Q: The target is a bacterial toxin: MPRFHLTRAAADDLTAIFLEGIEQFGLPQADAYHEGLSAIFAFLADYPHAARLREEISPPVRVHPYKAHLVIYDVGNEGEVIILRVRHGREDWTSSNYDG

The starting binder is a nanobody, numbered sequentially along its chain: EVQLVESGGGLVQPGGSLRLSCAASGFTFTYSTDSWVRQAPGKGLEWIGRINSDGDTYYNPSLKSLVTISRDNSKNTLYLQMNSLRAEDTATYYCARPDFEEVGEYLYLDGKIYWGQGTTVTVSS

Backbone model:
Amino acid sequence: MPRFHLTRAAADDLTAIFLEGIEQFGLPQADAYHEGLSAIFAFLADYPHAARLREEISPPVRVHPYKAHLVIYDVGNEGEVIILRVRHGREDWTSSNYDG
Amino acid sequence: EVQLVESGGGLVQPGGSLRLSCAASGFTFTYSTDSWVRQAPGKGLEWIGRINSDGDTYYNPSLKSLVTISRDNSKNTLYLQMNSLRAEDTATYYCARPDFEEVGEYLYLDGKIYWGQGTTVTVSS
């Protein structure tokens, strides 16, 4: 059984990050960044409460940083980690989560 | 086993058009995020565009209006329509996707990117 789940929105975010990364930094760095994000997801699956629940956000979510991005996730009732979005730290992602 | 195979490349005159195809095999395809990337001889990779799981498309601003990405899920094929081709569009064109596995309403990732072998487009007067 997979230890973490990606929403389709999170998968779209990862693809955008990869494509922008290959143009800005080149393929080796984009690959390493993509693998680093995957490792963060695996880490969160092992430690679902590594980030506090941000109840001030609606709906409440957990936020874990990775370099220039924030991994926005939730923990399901059986302890499964659900990666909701991966957004650039300079974006106003709290408004997007409310809409979505 | 996932495979991506590009086709449709070849020699075209400036101002011409080409449609490239990327046939995917080795998985059951319901939703995906897929992309086109190119590499001119001696240059770095340049992203062309992507089509998201919901069907929305996003293009490199330097190439918008010259390219259109579409996907036919029944044929498991991604397309790149290129118009008004210029000599600078000479490149090897690749399709790429992250290794997403679909289970129920969610996706899973094992950290790899699948690439095709590429198809070469030469724009020459």
């Amino acid at each position: 059984m997979p230890r973490f789940h990606l929403t389709r929105a999170a998968a779209d975010d990862l693809t955008a990050i990869f494509l922008e990364g290959i143009e800005q930094f080149g393929l080796p760095q984009a690959d390493a960044y993509h693998e680093g994000l995957s490792a963060i997801f695996a880490f969160l699956a092992d430690y679902p409460h590594a980030a506090r629940l941000r109840e001030e956000i609606s709906p409440p979510v957990r936020v874990h940083p990775y370099k220039a991005h924030l991994v926005i996730y939730d923990v399901g009732n059986e302890g499964e980690v659900i990666i909701l979005r991966v957004r650039h730290g300079r974006e106003d992602w709290t408004s997007s989560n409310y809409d979505g | 086993e996932v495979q991506l195979v590009e086709s449709g490349g070849g020699l075209v005159q400036p101002g011409g058009s080409l449609r490239l195809s990327c046939a995917a095999s080795g998985f059951t395809f319901t939703y995906s995020t897929d992309s086109w990337v190119r590499q001119a001889p001696g240059k770095g990779l340049e992203w062309i565009g992507r089509i998201n799981s919901d069907g929305d498309t996003y293009y490199n601003p330097s190439l918008k209006s010259l390219v259109t990405i579409s996907r036919d899920n029944s044929k498991n094929t991604l397309y790149l329509q290129m118009n008004s081709l210029r000599a600078e569009d000479t490149a090897t064109y690749y399709c790429a996707r992250p290794d997403f596995e679909e289970v129920g309403e969610y996706l899973y990732l094992d950290g790899k990117i699948y690439w095709g072998q590429g198809t070469t487009v030469t724009v020459s007067s």

A: Every structure and change in binding described here is predicted, not measured.

Q: Binder L109, in CDR3, rests against target L6, H34 and F41. Would L109->W make the binder better?

A: Probably, yes, and this variant becomes the incumbent. W109 keeps those contacts and adds target L14, so the larger ring likely fills this mostly hydrophobic patch more fully.

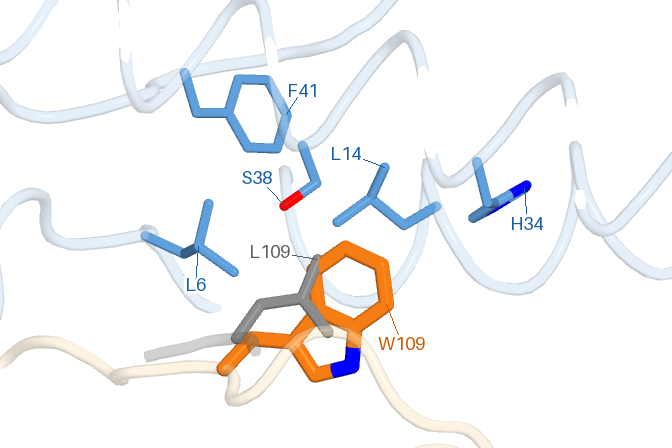
Binder L109->W, old side chain gray and new orange, with target L6, L14, H34, S38 and F41 in blue. Throughout, dashed lines are the polar contacts of just the one model drawn; the text follows the consensus of the predictions, so the two can differ.

Q: Binder F29, in CDR1, has no steady contact, while W109 covers that patch. What would you expect F29->Y with W109->P to do to binding?

A: Probably weaken it, so the incumbent stays. Y29 makes no steady contact either. P109 meets target F4, L6 and F41 but loses L14 and H34. Losing the large ring is the likelier cause, though the mutations are not separated.

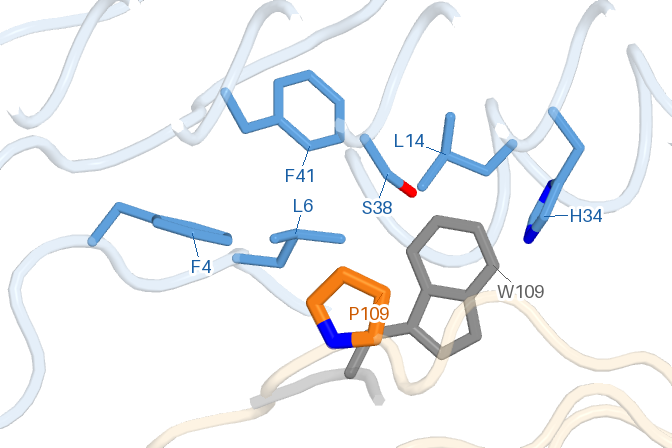
Binder W109->P with target F4, L6, L14, H34, S38 and F41.

Q: Binder L107, in CDR3, forms a backbone-to-backbone hydrogen bond with target L6 and lies against R8. Does L107->I favour binding or disfavour it?

A: It is predicted to disfavour it strongly. I107 keeps both contacts and also presses against target L6, but binder Y106 loses target L6, T7 and I82. Branching beside the backbone may displace that neighbour.

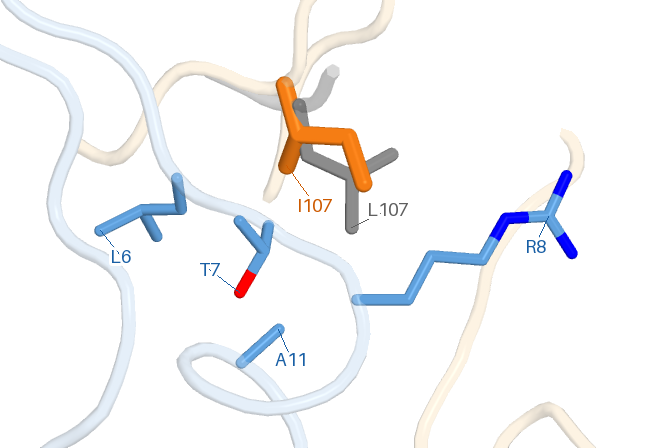
Binder L107->I with target L6, T7, R8 and A11.

Q: Would L107->D, replacing the same leucine, make the binder better?

A: Probably not; it looks far worse. The backbone bond survives, but contact with target R8 goes and no salt bridge replaces it. Nonpolar packing along the arginine seems more useful here than an opposite charge.

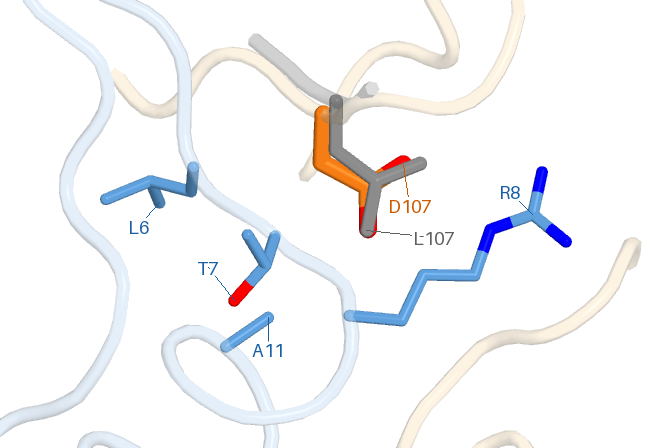
Binder L107->D with target L6, T7, R8 and A11.

Q: Binder S53, in CDR2, touches target R8 and hydrogen-bonds to D12. Binder V103, in CDR3, touches target H5. What should S53->T with V103->I do to binding?

A: Probably strengthen it, and both join the incumbent. T53 keeps serine's contacts and adds packing against target D12, I103 stays on target H5, and binder E105 gains a backbone hydrogen bond to target R8. Either added carbon could improve the fit.

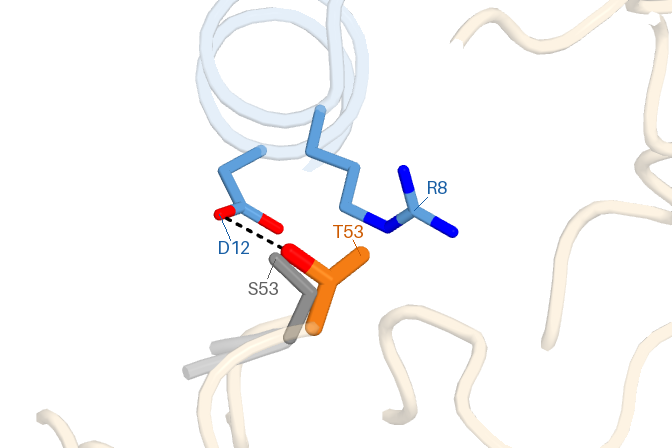
Binder S53->T with target R8 and D12.

Q: Binder T53 now touches target R8 and bonds to D12. Does T53->K favour binding or disfavour it?

A: Disfavours it, by prediction. K53 has no steady contact, and binder N52 also leaves target D12, although binder D54 gains a salt bridge to target R8. Lysine is probably too long to reproduce threonine's close hydrogen bonds.

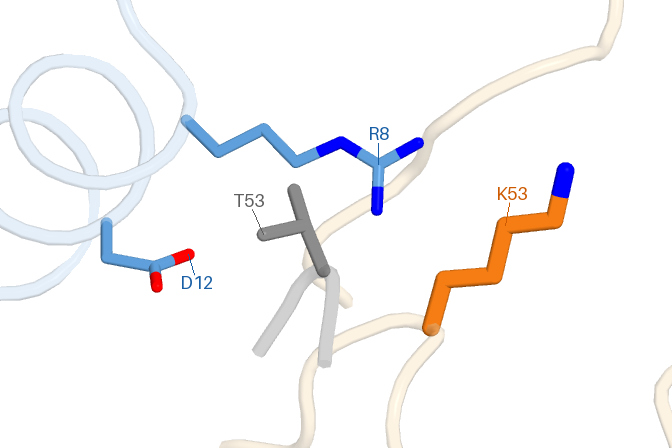
Binder T53->K with target R8 and D12.

Q: Binder L107 sits on target L6 and R8, and its neighbour Y108 on target R3 and F4. Would L107->F with Y108->H make the binder better?

A: Probably not; it looks worse. F107 retains leucine's contacts, while H108 meets target P2 and F4. Binder E102 loses its salt bridge to target R8, and binder T33 its hydrogen bond to target T15. Either mutation might shift the loop.

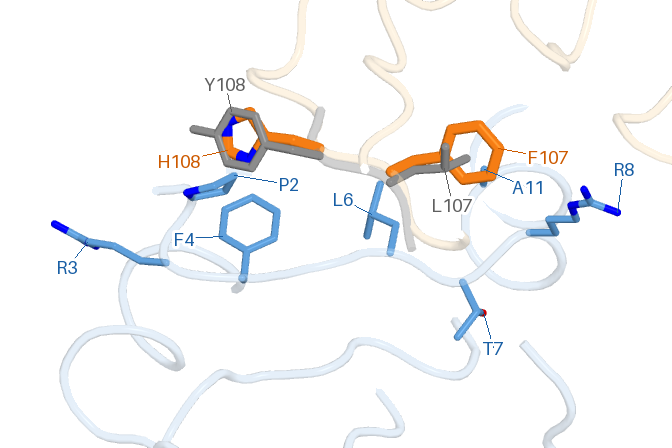
Binder L107->F and Y108->H with target P2, R3, F4, L6 and R8.

Q: Binder I113, in CDR3, leans on target F18. What would you expect from I113->E?

A: Probably weaker binding. E113 still meets target F18, but a charge likely suits that aromatic surface poorly. Binder N60 also loses its hydrogen bond to target E23.

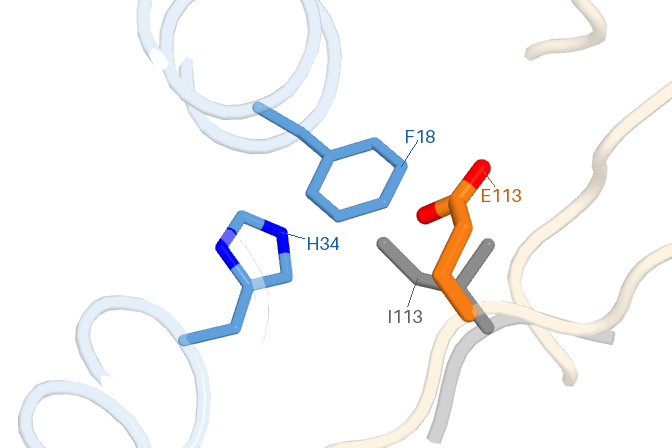
Binder I113->E with target F18 and H34.

Q: Binder L107 pairs with target L6's backbone, and binder W109 touches target L14, H34, S38 and F41. Does L107->T with W109->F favour binding or disfavour it?

A: The pair is predicted to disfavour it strongly. F109 keeps those contacts and adds a backbone hydrogen bond to target S38, but T107 pairs with target F4 instead. Target R8 loses its links to binder positions 102, 105 and 107. The loop may slip out of register, though neither mutation is isolated.

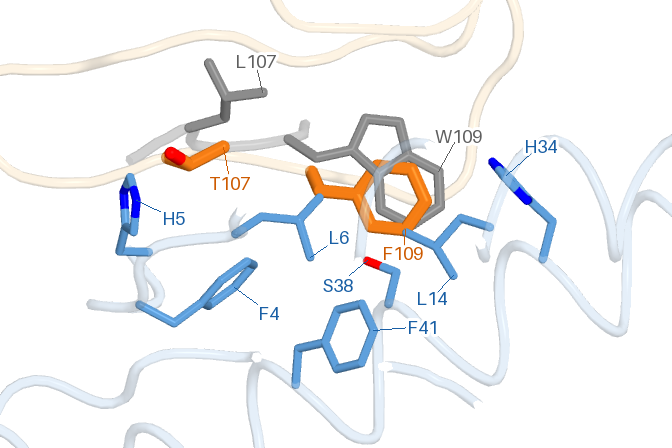
Binder L107->T and W109->F with target F4, H5, L6, L14, H34, S38 and F41.

Q: Binder P98, in CDR3, only grazes target T15. Would P98->I make the binder better?

A: Probably, yes, and it enters the incumbent. I98 settles against target T15, plausibly filling space that proline leaves open. Framework contacts also shift: binder V37 gains target I22, while binder L45 loses target I22 and L27.

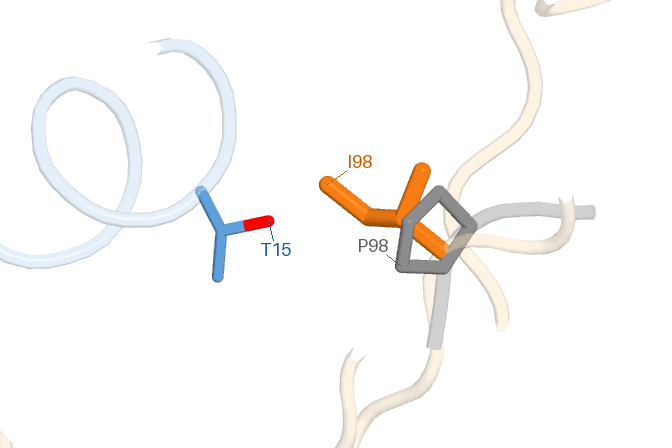
Binder P98->I with target T15.

Q: Binder N52, in CDR2, touches target D12. What, if anything, would N52->H do to binding?

A: Probably nothing, so N52 stays. H52 gains a hydrogen bond to target D12, and binder R50 a salt bridge, but binder T53 loses its bonds to that aspartate. The exchanges may cancel.

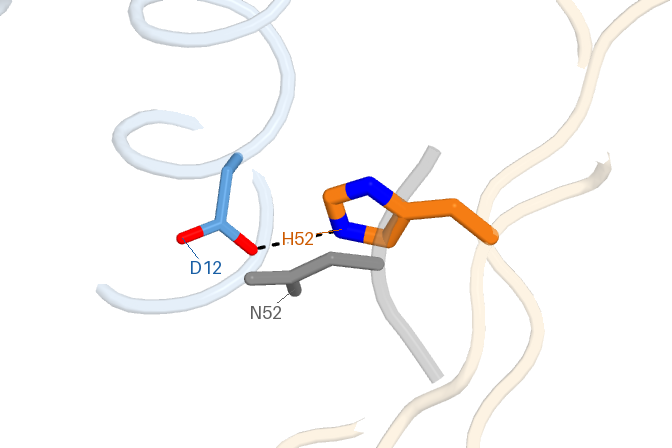
Binder N52->H with target D12.

Q: Binder S35, in CDR1, touches target L19, while binder T53 bonds to target D12. Does S35->W with T53->K favour binding or disfavour it?

A: Disfavours it heavily, as modelled. W35 adds target F18, but K53 again lacks a steady contact, and binder V37 loses target I22. Lysine already looks harmful alone, and tryptophan's bulk may compound that.

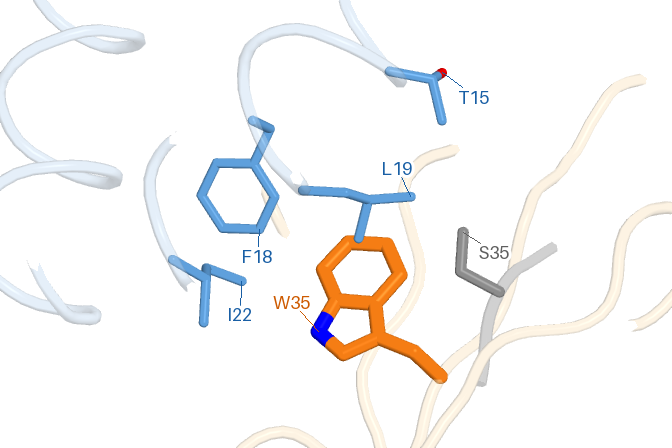
Binder S35->W with target T15, F18, L19 and I22.

Q: Binder F100, in CDR3, sits against target L6 and A11. Would F100->W make the binder better?

A: Probably not; it looks worse. W100 keeps both and reaches target L14, so the contacts do not explain the decline.

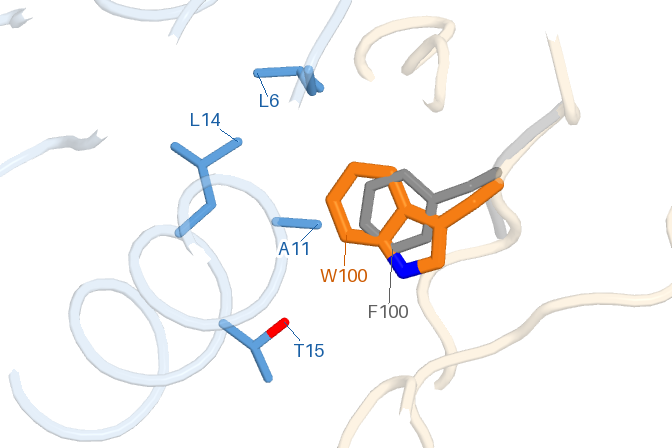
Binder F100->W with target L6, A11, L14 and T15.

Q: Binder D54, in CDR2, lies near the like charge of target D12. What would D54->E do to binding, together with F100->Y at the site just discussed?

A: Probably nothing, and neither is kept. E54 forms a salt bridge with target R8, and Y100 adds a hydrogen bond to target A11's backbone. Losses may offset these, including binder Y31's hydrogen bond to target R8 and binder T53's backbone bond to target D12.

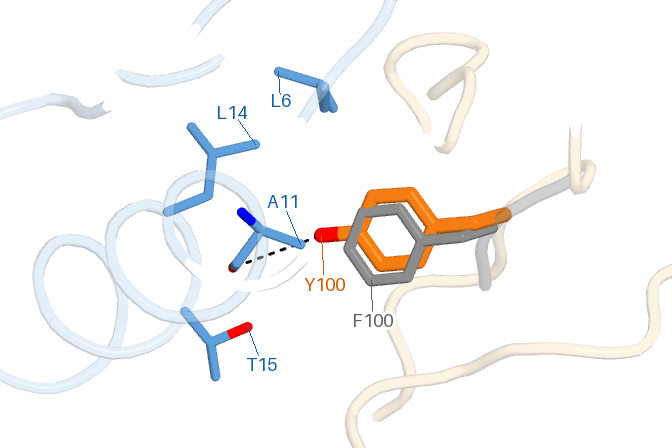
Binder F100->Y with target L6, A11, L14 and T15.

Q: Binder I98 rests on target T15. Does I98->L favour binding or disfavour it?

A: Neither, the prediction suggests, so I98 stays. L98 touches target L14 instead, apparently an even trade between similarly sized hydrophobic side chains.

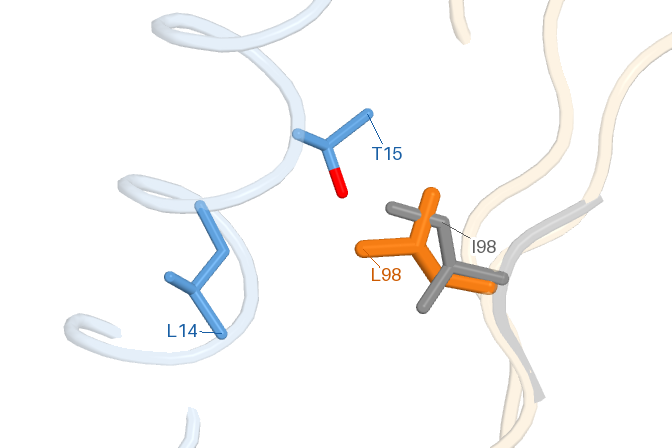
Binder I98->L with target L14 and T15.

Q: Binder S35 touches target L19, and binder Y106, in CDR3, spans target H5, L6, T7 and I82. Would S35->I with Y106->L make the binder better?

A: Probably not; it looks worse. I35 adds target T15 and F18, but L106 loses target L6, and binder V37 loses target I22. Crowding at 35 or the missing ring at 106 could be responsible.

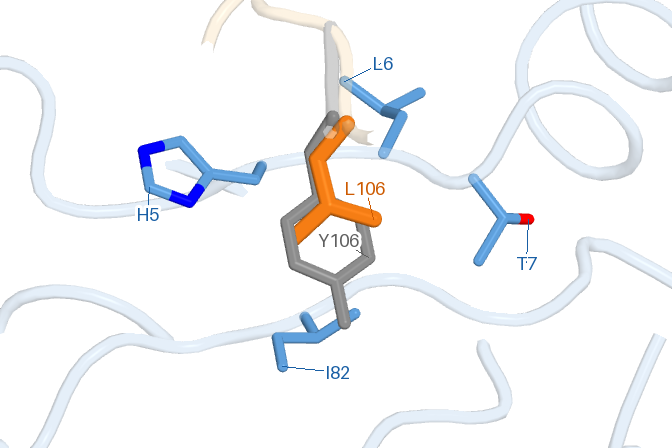
Binder Y106->L with target H5, L6, T7 and I82.

Q: Which design comes out best overall?

A: The incumbent carrying S53->T, P98->I, V103->I and L109->W is predicted to bind far better than the start, with a confidently modelled interface.

Its sequence is: EVQLVESGGGLVQPGGSLRLSCAASGFTFTYSTDSWVRQAPGKGLEWIGRINTDGDTYYNPSLKSLVTISRDNSKNTLYLQMNSLRAEDTATYYCARIDFEEIGEYLYWDGKIYWGQGTTVTVSS

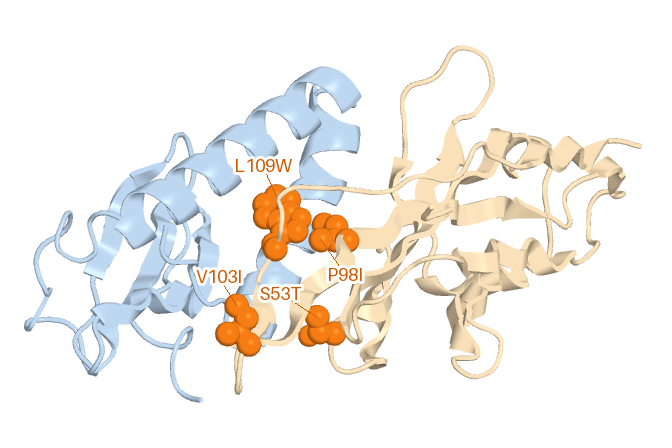
The final complex, target pale blue and binder pale orange, with side chains that differ from the start as orange spheres.

Q: What does this target want from a binder?

A: The predictions favour hydrophobic packing from CDR3: tryptophan at 109 against target L14, H34 and F41, isoleucine or leucine at 98, phenylalanine at 100, and isoleucine at 113 against target F18. They favour keeping binder L107 paired with target L6's backbone and packed along R8, with binder Y106 and Y108 on either side.

In CDR2, they favour a small hydroxyl side chain at 53 for bonding to target D12. The binder's framework also contributes in the model, with V37, W47, N60 and W115 covering target F18, L19, I22, E23 and L27.

They disfavour replacing binder L107, or placing lysine at 53, glutamate at 113 or tryptophan at 100. Bulk at 35 and proline at 109 also look risky, though each appears only alongside another mutation. Extra contacts alone do not ensure better predicted binding, especially when existing ones are displaced.